Designing a minibinder against a LytTR DNA-binding domain

The target is a LytTR family transcriptional regulator DNA-binding domain-containing protein from Eubacteriales.

Target sequence: MDPKRNKESNQGYIPVITRKESSKVWIKEILYIEKELRLIKIYTAGRVYSFYGKLDDIMKYLDDNFYRCHRSCVVNLDKILRMEKGIFYLEGGKTLRVGQNNYQYTRSYYRRFLEKNDKAKEFE

Starting binder sequence: MSRIARRVKDEKEKLIEESYVAAVDAGEVDKEEFLEDAQDLVRSLRRRLRRSGVPDDEIREAADELKRKMKRIFRRAGFADEDFDEAFEDE

A model of the two together, with the target as the first chain:
Amino acid sequence: MDPKRNKESNQGYIPVITRKESSKVWIKEILYIEKELRLIKIYTAGRVYSFYGKLDDIMKYLDDNFYRCHRSCVVNLDKILRMEKGIFYLEGGKTLRVGQNNYQYTRSYYRRFLEKNDKAKEFE
Amino acid sequence: MSRIARRVKDEKEKLIEESYVAAVDAGEVDKEEFLEDAQDLVRSLRRRLRRSGVPDDEIREAADELKRKMKRIFRRAGFADEDFDEAFEDE
């Protein structure tokens, strides 16, 4: 058992139930999540899931790879290929601009995320 | 009103209605939160339409229609029209 695993992600998906469908949204497939008012959009490689809800409720399913880069946006840092000049470049050619107010903090956070994962690999 | 102005207005109307339908039905709308969201939507609509080159008179028309829709939702939530109007006095 890996004691560093986030227990809240052991089922691996977010259940999304709407009037039109019931779906599993696989957490490792999520690139980023946006909201406007109560509308949540979860962007994955395969599709976008849209439903009304609260971002805080969705955050309970997410692991330490997810970073709230804006009050209305959460990004999966494990899906970021690079950060350059205030832009996150994600898998699949998608980009997210980092807000000017958060740029230095977010840049430092992403650097520490990368360094933490390298240290974890080295000490296994 | 131009096609883009109507599209953006309709998107914002749907957004606030769908965001609040459950809370209105349950009698659980927070008045101050609703008014802040309504103000944000009007600002967002105006900004997007200005960037698109929409004339000011059409922007005003779209904003007024959005406000009327949001005011109806506010009233359905049990609040007084005067409180909604007061939140937009400076607009």

All structures and binding changes here are computed predictions, not laboratory measurements.

1. Q: In the binder's first helix, Glu18 rests against the target's Tyr52. Is E18A predicted to give a better, worse or equivalent binder? A: Worse, and its position on the target becomes uncertain. Alanine probably offers too little reach and polarity beside the tyrosine.

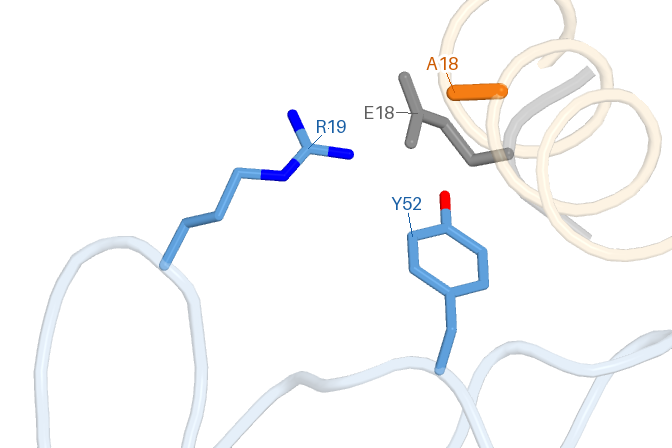
E18A near the target's Arg19 and Tyr52, with the old side chain gray, the new one orange and target residues blue. Dashes in these pictures mark polar contacts in a single prediction; the text goes by what most predictions agree on, which may be fewer bonds.

2. Q: The binder's Ser19, also in helix 1, touches the target's loop residues Leu37 and Arg38. How does S19R affect the predicted favourability of binding? A: It goes down, with no dependable binding arrangement. A long, positive side chain may crowd the loop and repel Arg38.

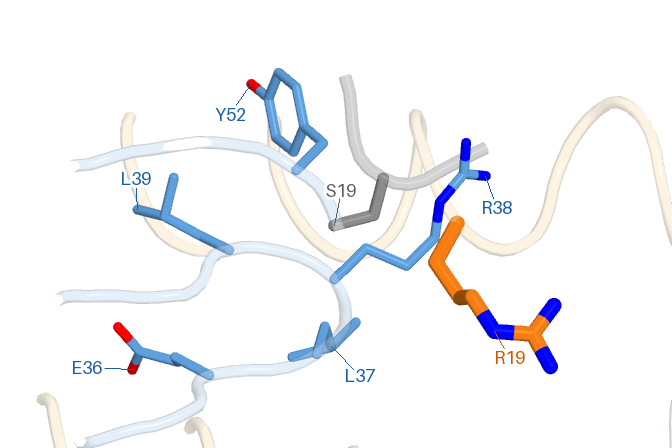
S19R beside the target's Leu37, Arg38 and Leu39.

3. Q: From helix 2, the binder's Leu41 contacts the target's Leu37. Is L41V neutral for predicted binding? A: No, it is detrimental, and the docking is unclear. Valine is still hydrophobic, but probably too short to cover Leu37.

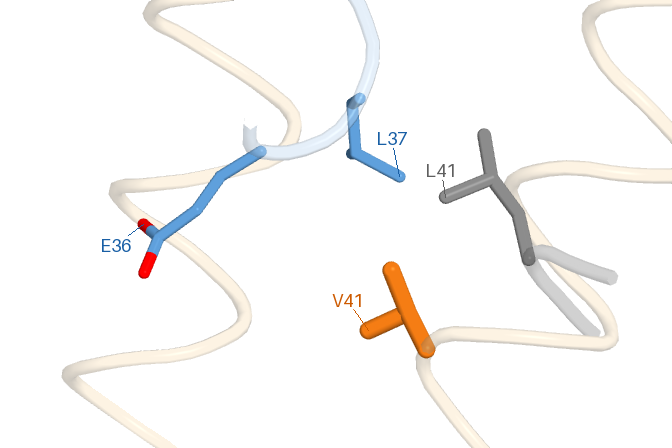
L41V with the target's Glu36 and Leu37.

4. Q: The binder's Glu33, in helix 2, forms a salt bridge with the target's Arg38. Where does E33D leave predicted binding? A: Worse off, without a reliable placement. Aspartate keeps the charge but is one carbon shorter, which may put its partner out of reach.

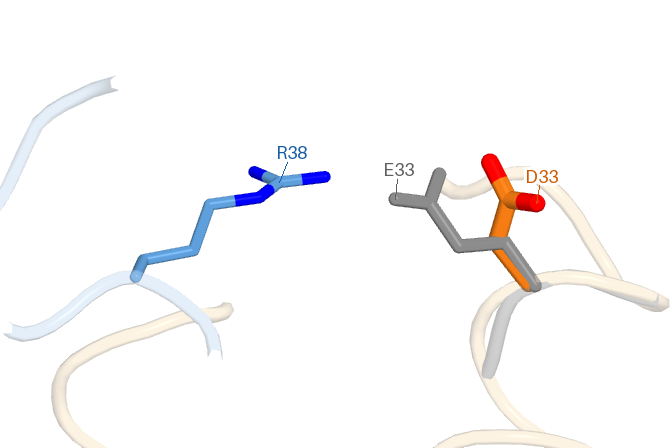
E33D and the target's Arg38.

5. Q: The starting design remains the best so far, with its Leu41 against the target's Leu37. What does L41F do to the computed favourability of binding? A: It rises sharply, making this the best design so far. Phe41 meets both Glu36 and Leu37 of the target, and its broad ring probably fills this space more completely. Elsewhere, the binder's Leu15, Tyr20 and Glu36 gain contacts with the target's Tyr52, Leu37 and Arg71, respectively. The binder's Glu33 loses its bridge to Arg38.

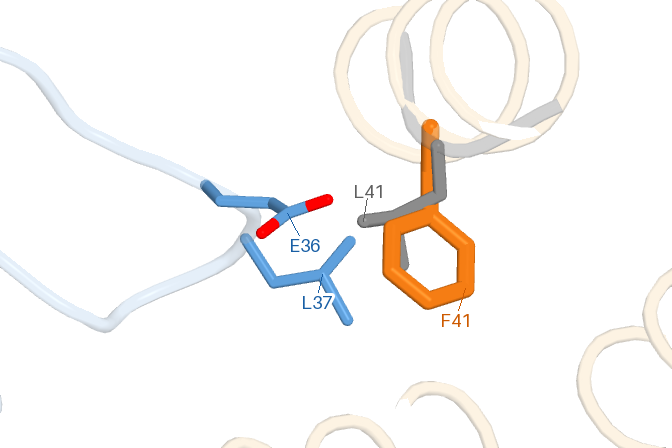
L41F with the target's Glu36 and Leu37.

6. Q: In helix 1, the binder's Leu15 lies against the target's Glu36, Leu39 and Tyr52. Its Ser19 touches the Leu37–Arg38 loop and makes backbone hydrogen bonds with Arg38. Is L15R+S19R expected to be neutral? A: No, it is strongly detrimental, and the complex is poorly defined. Two bulky cations likely disrupt a snug, partly hydrophobic patch, though their effects cannot be separated here.

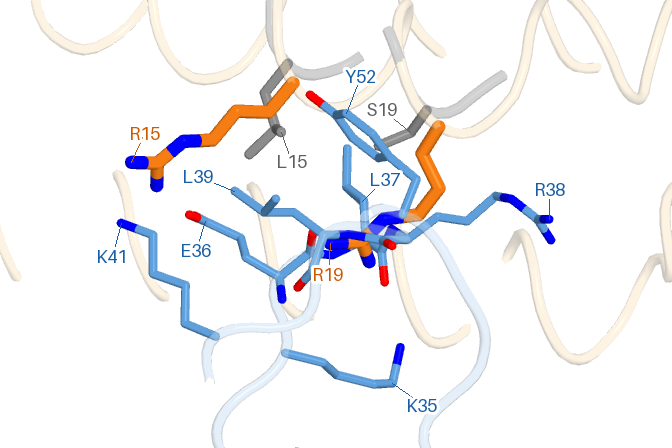
L15R+S19R among the target's Glu36, Leu37, Arg38, Leu39 and Tyr52.

7. Q: The binder's Ala63, in helix 3, has no consistent contact with the target. Is A63V predicted to be better, worse or equivalent? A: Worse. Valine makes no lasting contact either, so the interface does not explain the result. Its weaker preference for helices might matter.

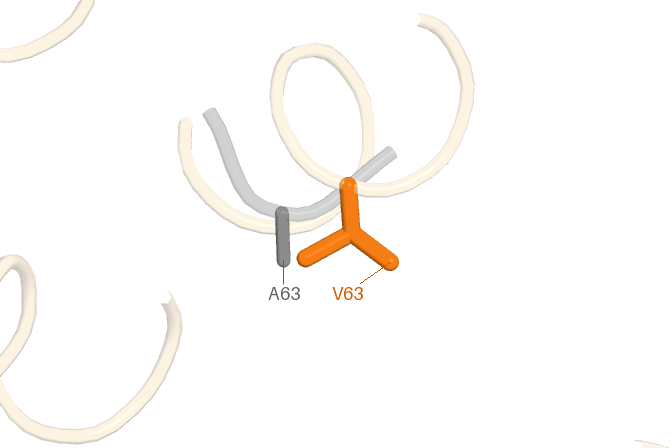
A63V, with no target residue close enough to show.

8. Q: The binder's Glu18 now both touches and hydrogen-bonds to the target's Tyr52. How does the predicted favourability of binding respond to E18I? A: It falls steeply, leaving the binder's position in doubt. Together with the alanine result, this suggests that a nonpolar side chain suits the site poorly, even a sizeable one.

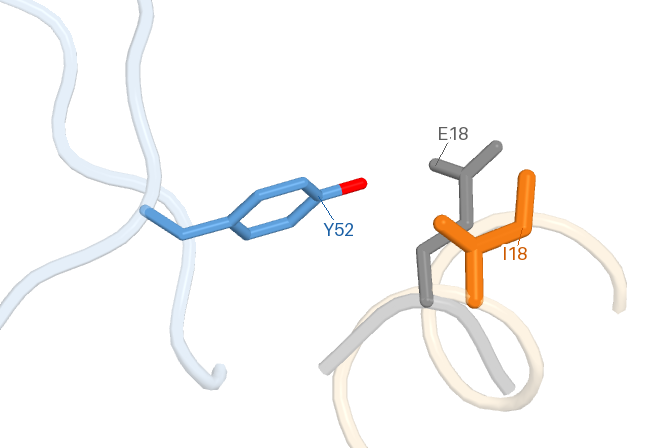
E18I beside the target's Tyr52.

9. Q: With Phe41 in place, the binder's Ser19 is hydrogen-bonded to the target's Arg38 and touches Leu37. Is S19R alone a neutral change in the predictions? A: No, it is very harmful, and no convincing arrangement emerges. The close approach to the loop probably requires a small residue, and this replacement could be enough to explain variant 6.

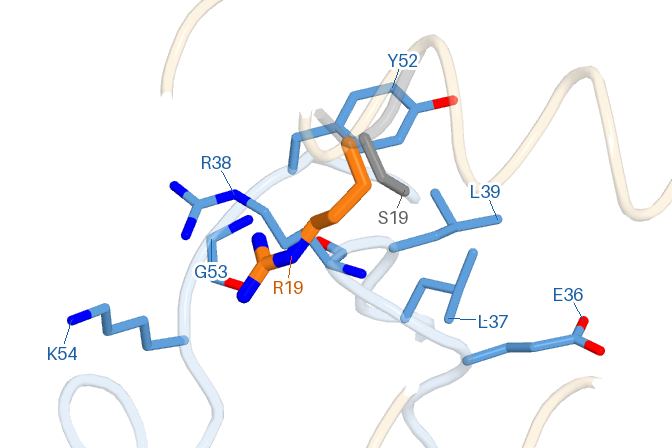
S19R near the target's Leu37, Arg38, Tyr52 and Lys54.

10. Q: The binder's Lys9, in helix 1, makes no regular target contact, while its Glu36, in helix 2, touches and forms a salt bridge with the target's Arg71. How does K9L+E36D compare in predicted binding? A: Better, and it becomes the best design so far. Leu9 stays off the interface. Asp36 remains against Arg71, with a backbone hydrogen bond in place of the salt bridge. The shorter acid may fit more closely, but neither replacement can be credited alone.

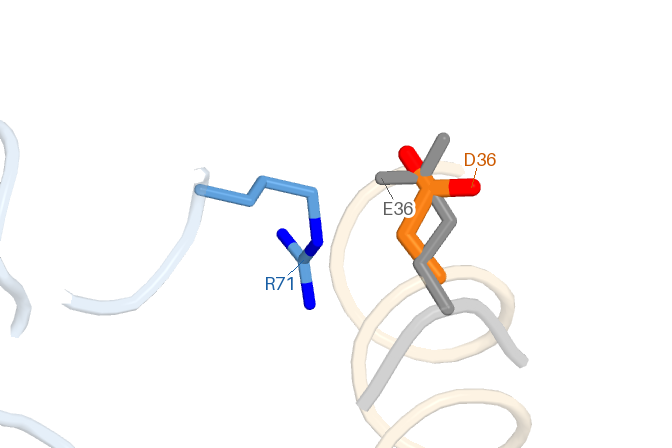
E36D with the target's Arg71.

11. Q: In helix 2, the binder's Asp37 forms salt bridges with the target's Lys35 and Arg71, and its Asp40 also pairs with Arg71. What happens to the modelled favourability of binding with D37T+D40E? A: It drops a long way, and the docking becomes unreliable. Threonine removes a charge and glutamate lengthens a side chain, so either could upset this network.

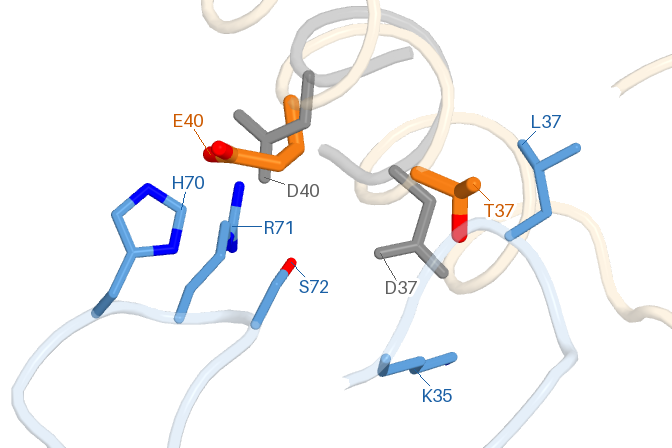
D37T+D40E near the target's Lys35, Leu37 and Arg71.

12. Q: The binder's Glu18 still contacts and hydrogen-bonds to the target's Tyr52. Is E18D neutral for predicted binding? A: Yes, roughly, so the best design so far keeps glutamate. Asp18 holds the contact but loses the hydrogen bond. Given the alanine and isoleucine results, acidic or polar character seems to matter more than that particular bond.

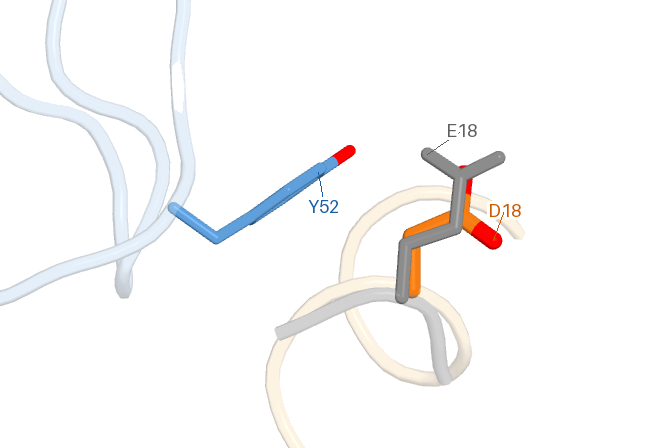
E18D beside the target's Tyr52.

13. Q: The binder's Glu28, in a loop, only grazes the target's Arg38, and its Glu33 now forms a salt bridge with the target's Lys54. Is E28N+E33H expected to be better, worse or equivalent? A: Much worse, with no clear placement. Removing two negative charges probably weakens attraction to this basic surface, although each one's share is unknown.

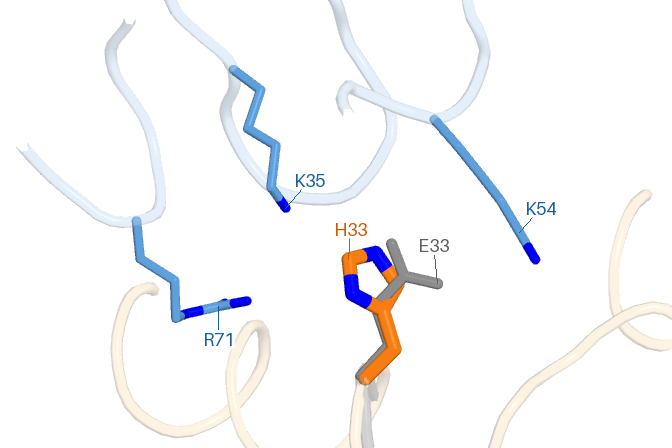
E33H near the target's Lys35, Lys54 and Arg71.

14. Q: The binder's Lys12, in helix 1, forms a salt bridge with the target's Glu36, and the binder's Asp36 sits against the target's Arg71 with a backbone hydrogen bond. How does K12L+D36V affect the predicted favourability of binding? A: It declines heavily, and the complex is uncertain. Both sites trade a complementary charge for a hydrophobic group, and either or both may be responsible.

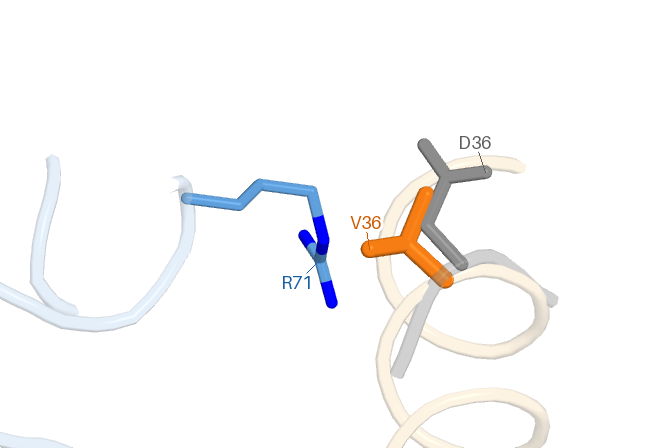
D36V with the target's Arg71.

15. Q: The binder's Ala23, in helix 1, nestles against the target's Arg38. Is A23S computed to be neutral? A: No, it is severely detrimental. Ser23 gains a hydrogen bond to Arg38, and the binder's Ser44 gains one to the target's Glu36. However, the binder loses Ser19's backbone bond to Arg38 and Glu33's bridge to Lys54. The new bonds seem to come at the cost of a better overall fit.

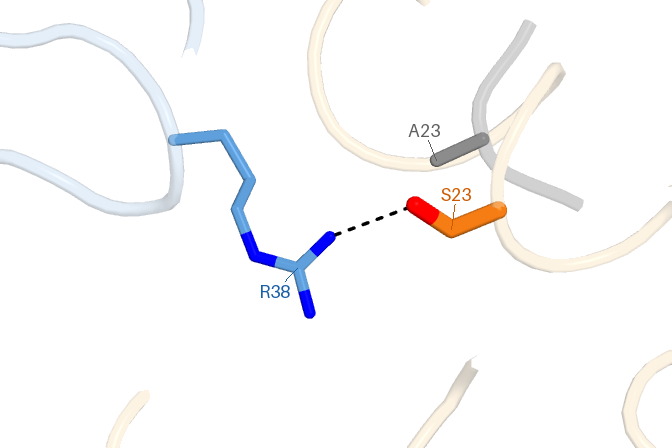
A23S beside the target's Arg38.

16. Q: The binder's Phe41 covers the target's Glu36 and Leu37. Does F41G give a better, worse or equivalent predicted binder? A: A far worse one. Gly41 has no persistent target contact. The binder's Leu15 and Asp37 now reach Leu37 and its Glu33 pairs with Arg38, but Ser19's backbone bond and Ala23's contact with Arg38 disappear. These shifts apparently cannot make up for the missing ring, and glycine may also loosen the helix.

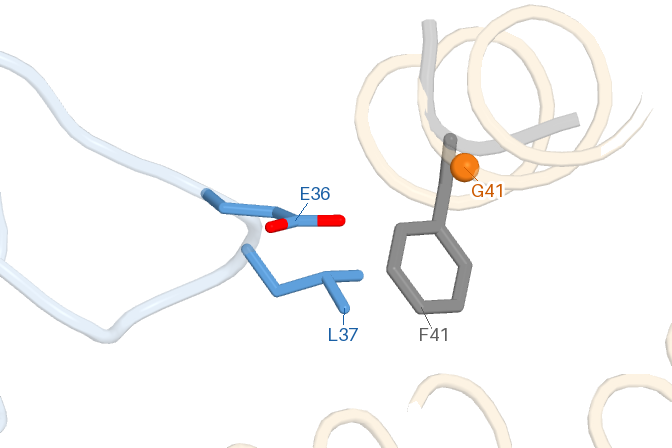
F41G with the target's Glu36 and Leu37.

17. Q: The binder's Leu45, in helix 2, has no stable contact with the target. How does L45V affect the predicted favourability of binding? A: It goes up, and the replacement is kept. Val45 also stays off the interface, but the binder's Leu15 and Met70 gain contacts with the target's Leu37. The smaller side chain may let the helices settle more closely around that leucine.

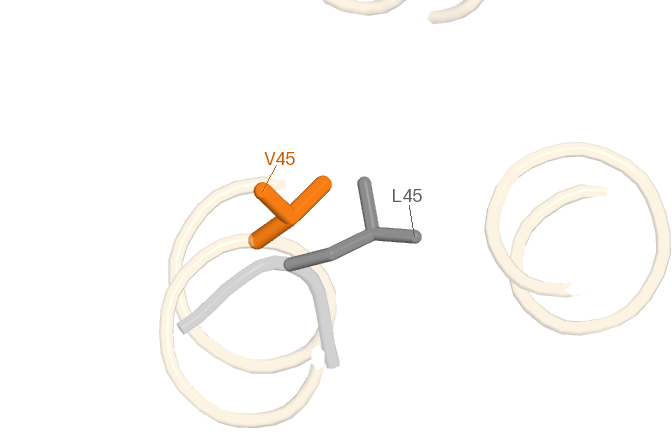
L45V, with no target residue close enough to show.

The best design overall carries K9L+E36D+L41F+L45V. It is predicted to bind far better than the starting design, with a confidently modelled interface.

Final binder sequence: MSRIARRVLDEKEKLIEESYVAAVDAGEVDKEEFLDDAQDFVRSVRRRLRRSGVPDDEIREAADELKRKMKRIFRRAGFADEDFDEAFEDE

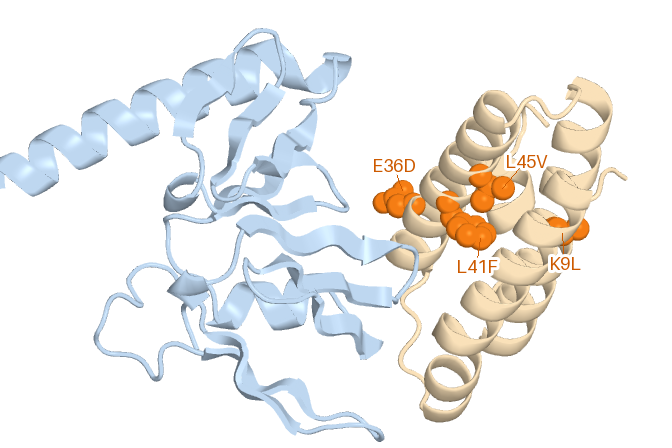
The final complex, with the target pale blue, the binder pale orange and side chains that differ from the start as orange spheres.

The predictions favor a hydrophobic cradle for the target's Leu37, built from the binder's Leu15, Ile16, Tyr20, Phe41 and Met70. Position 41 does best with a large aromatic side chain, and valine at 45 seems to help indirectly. Beside the target's Arg38, they favor keeping the binder's small Ser19 and Ala23.

Around this centre, the modelled interface relies on complementary charges. The binder's Lys12 pairs with the target's Glu36, and its Glu33 with Lys54. Its Asp36, Asp37 and Asp40 gather at the target's Arg71, with Asp37 also reaching Lys35. Most of these were changed only in pairs, so their individual importance is less certain. Binder position 18 accepts either acid beside Tyr52.

In the binder, the predictions argue against arginine at 19, serine at 23, nonpolar residues at 18, smaller side chains at 41, aspartate at 33, valine at 63, and stripping charges from the rim of the interface.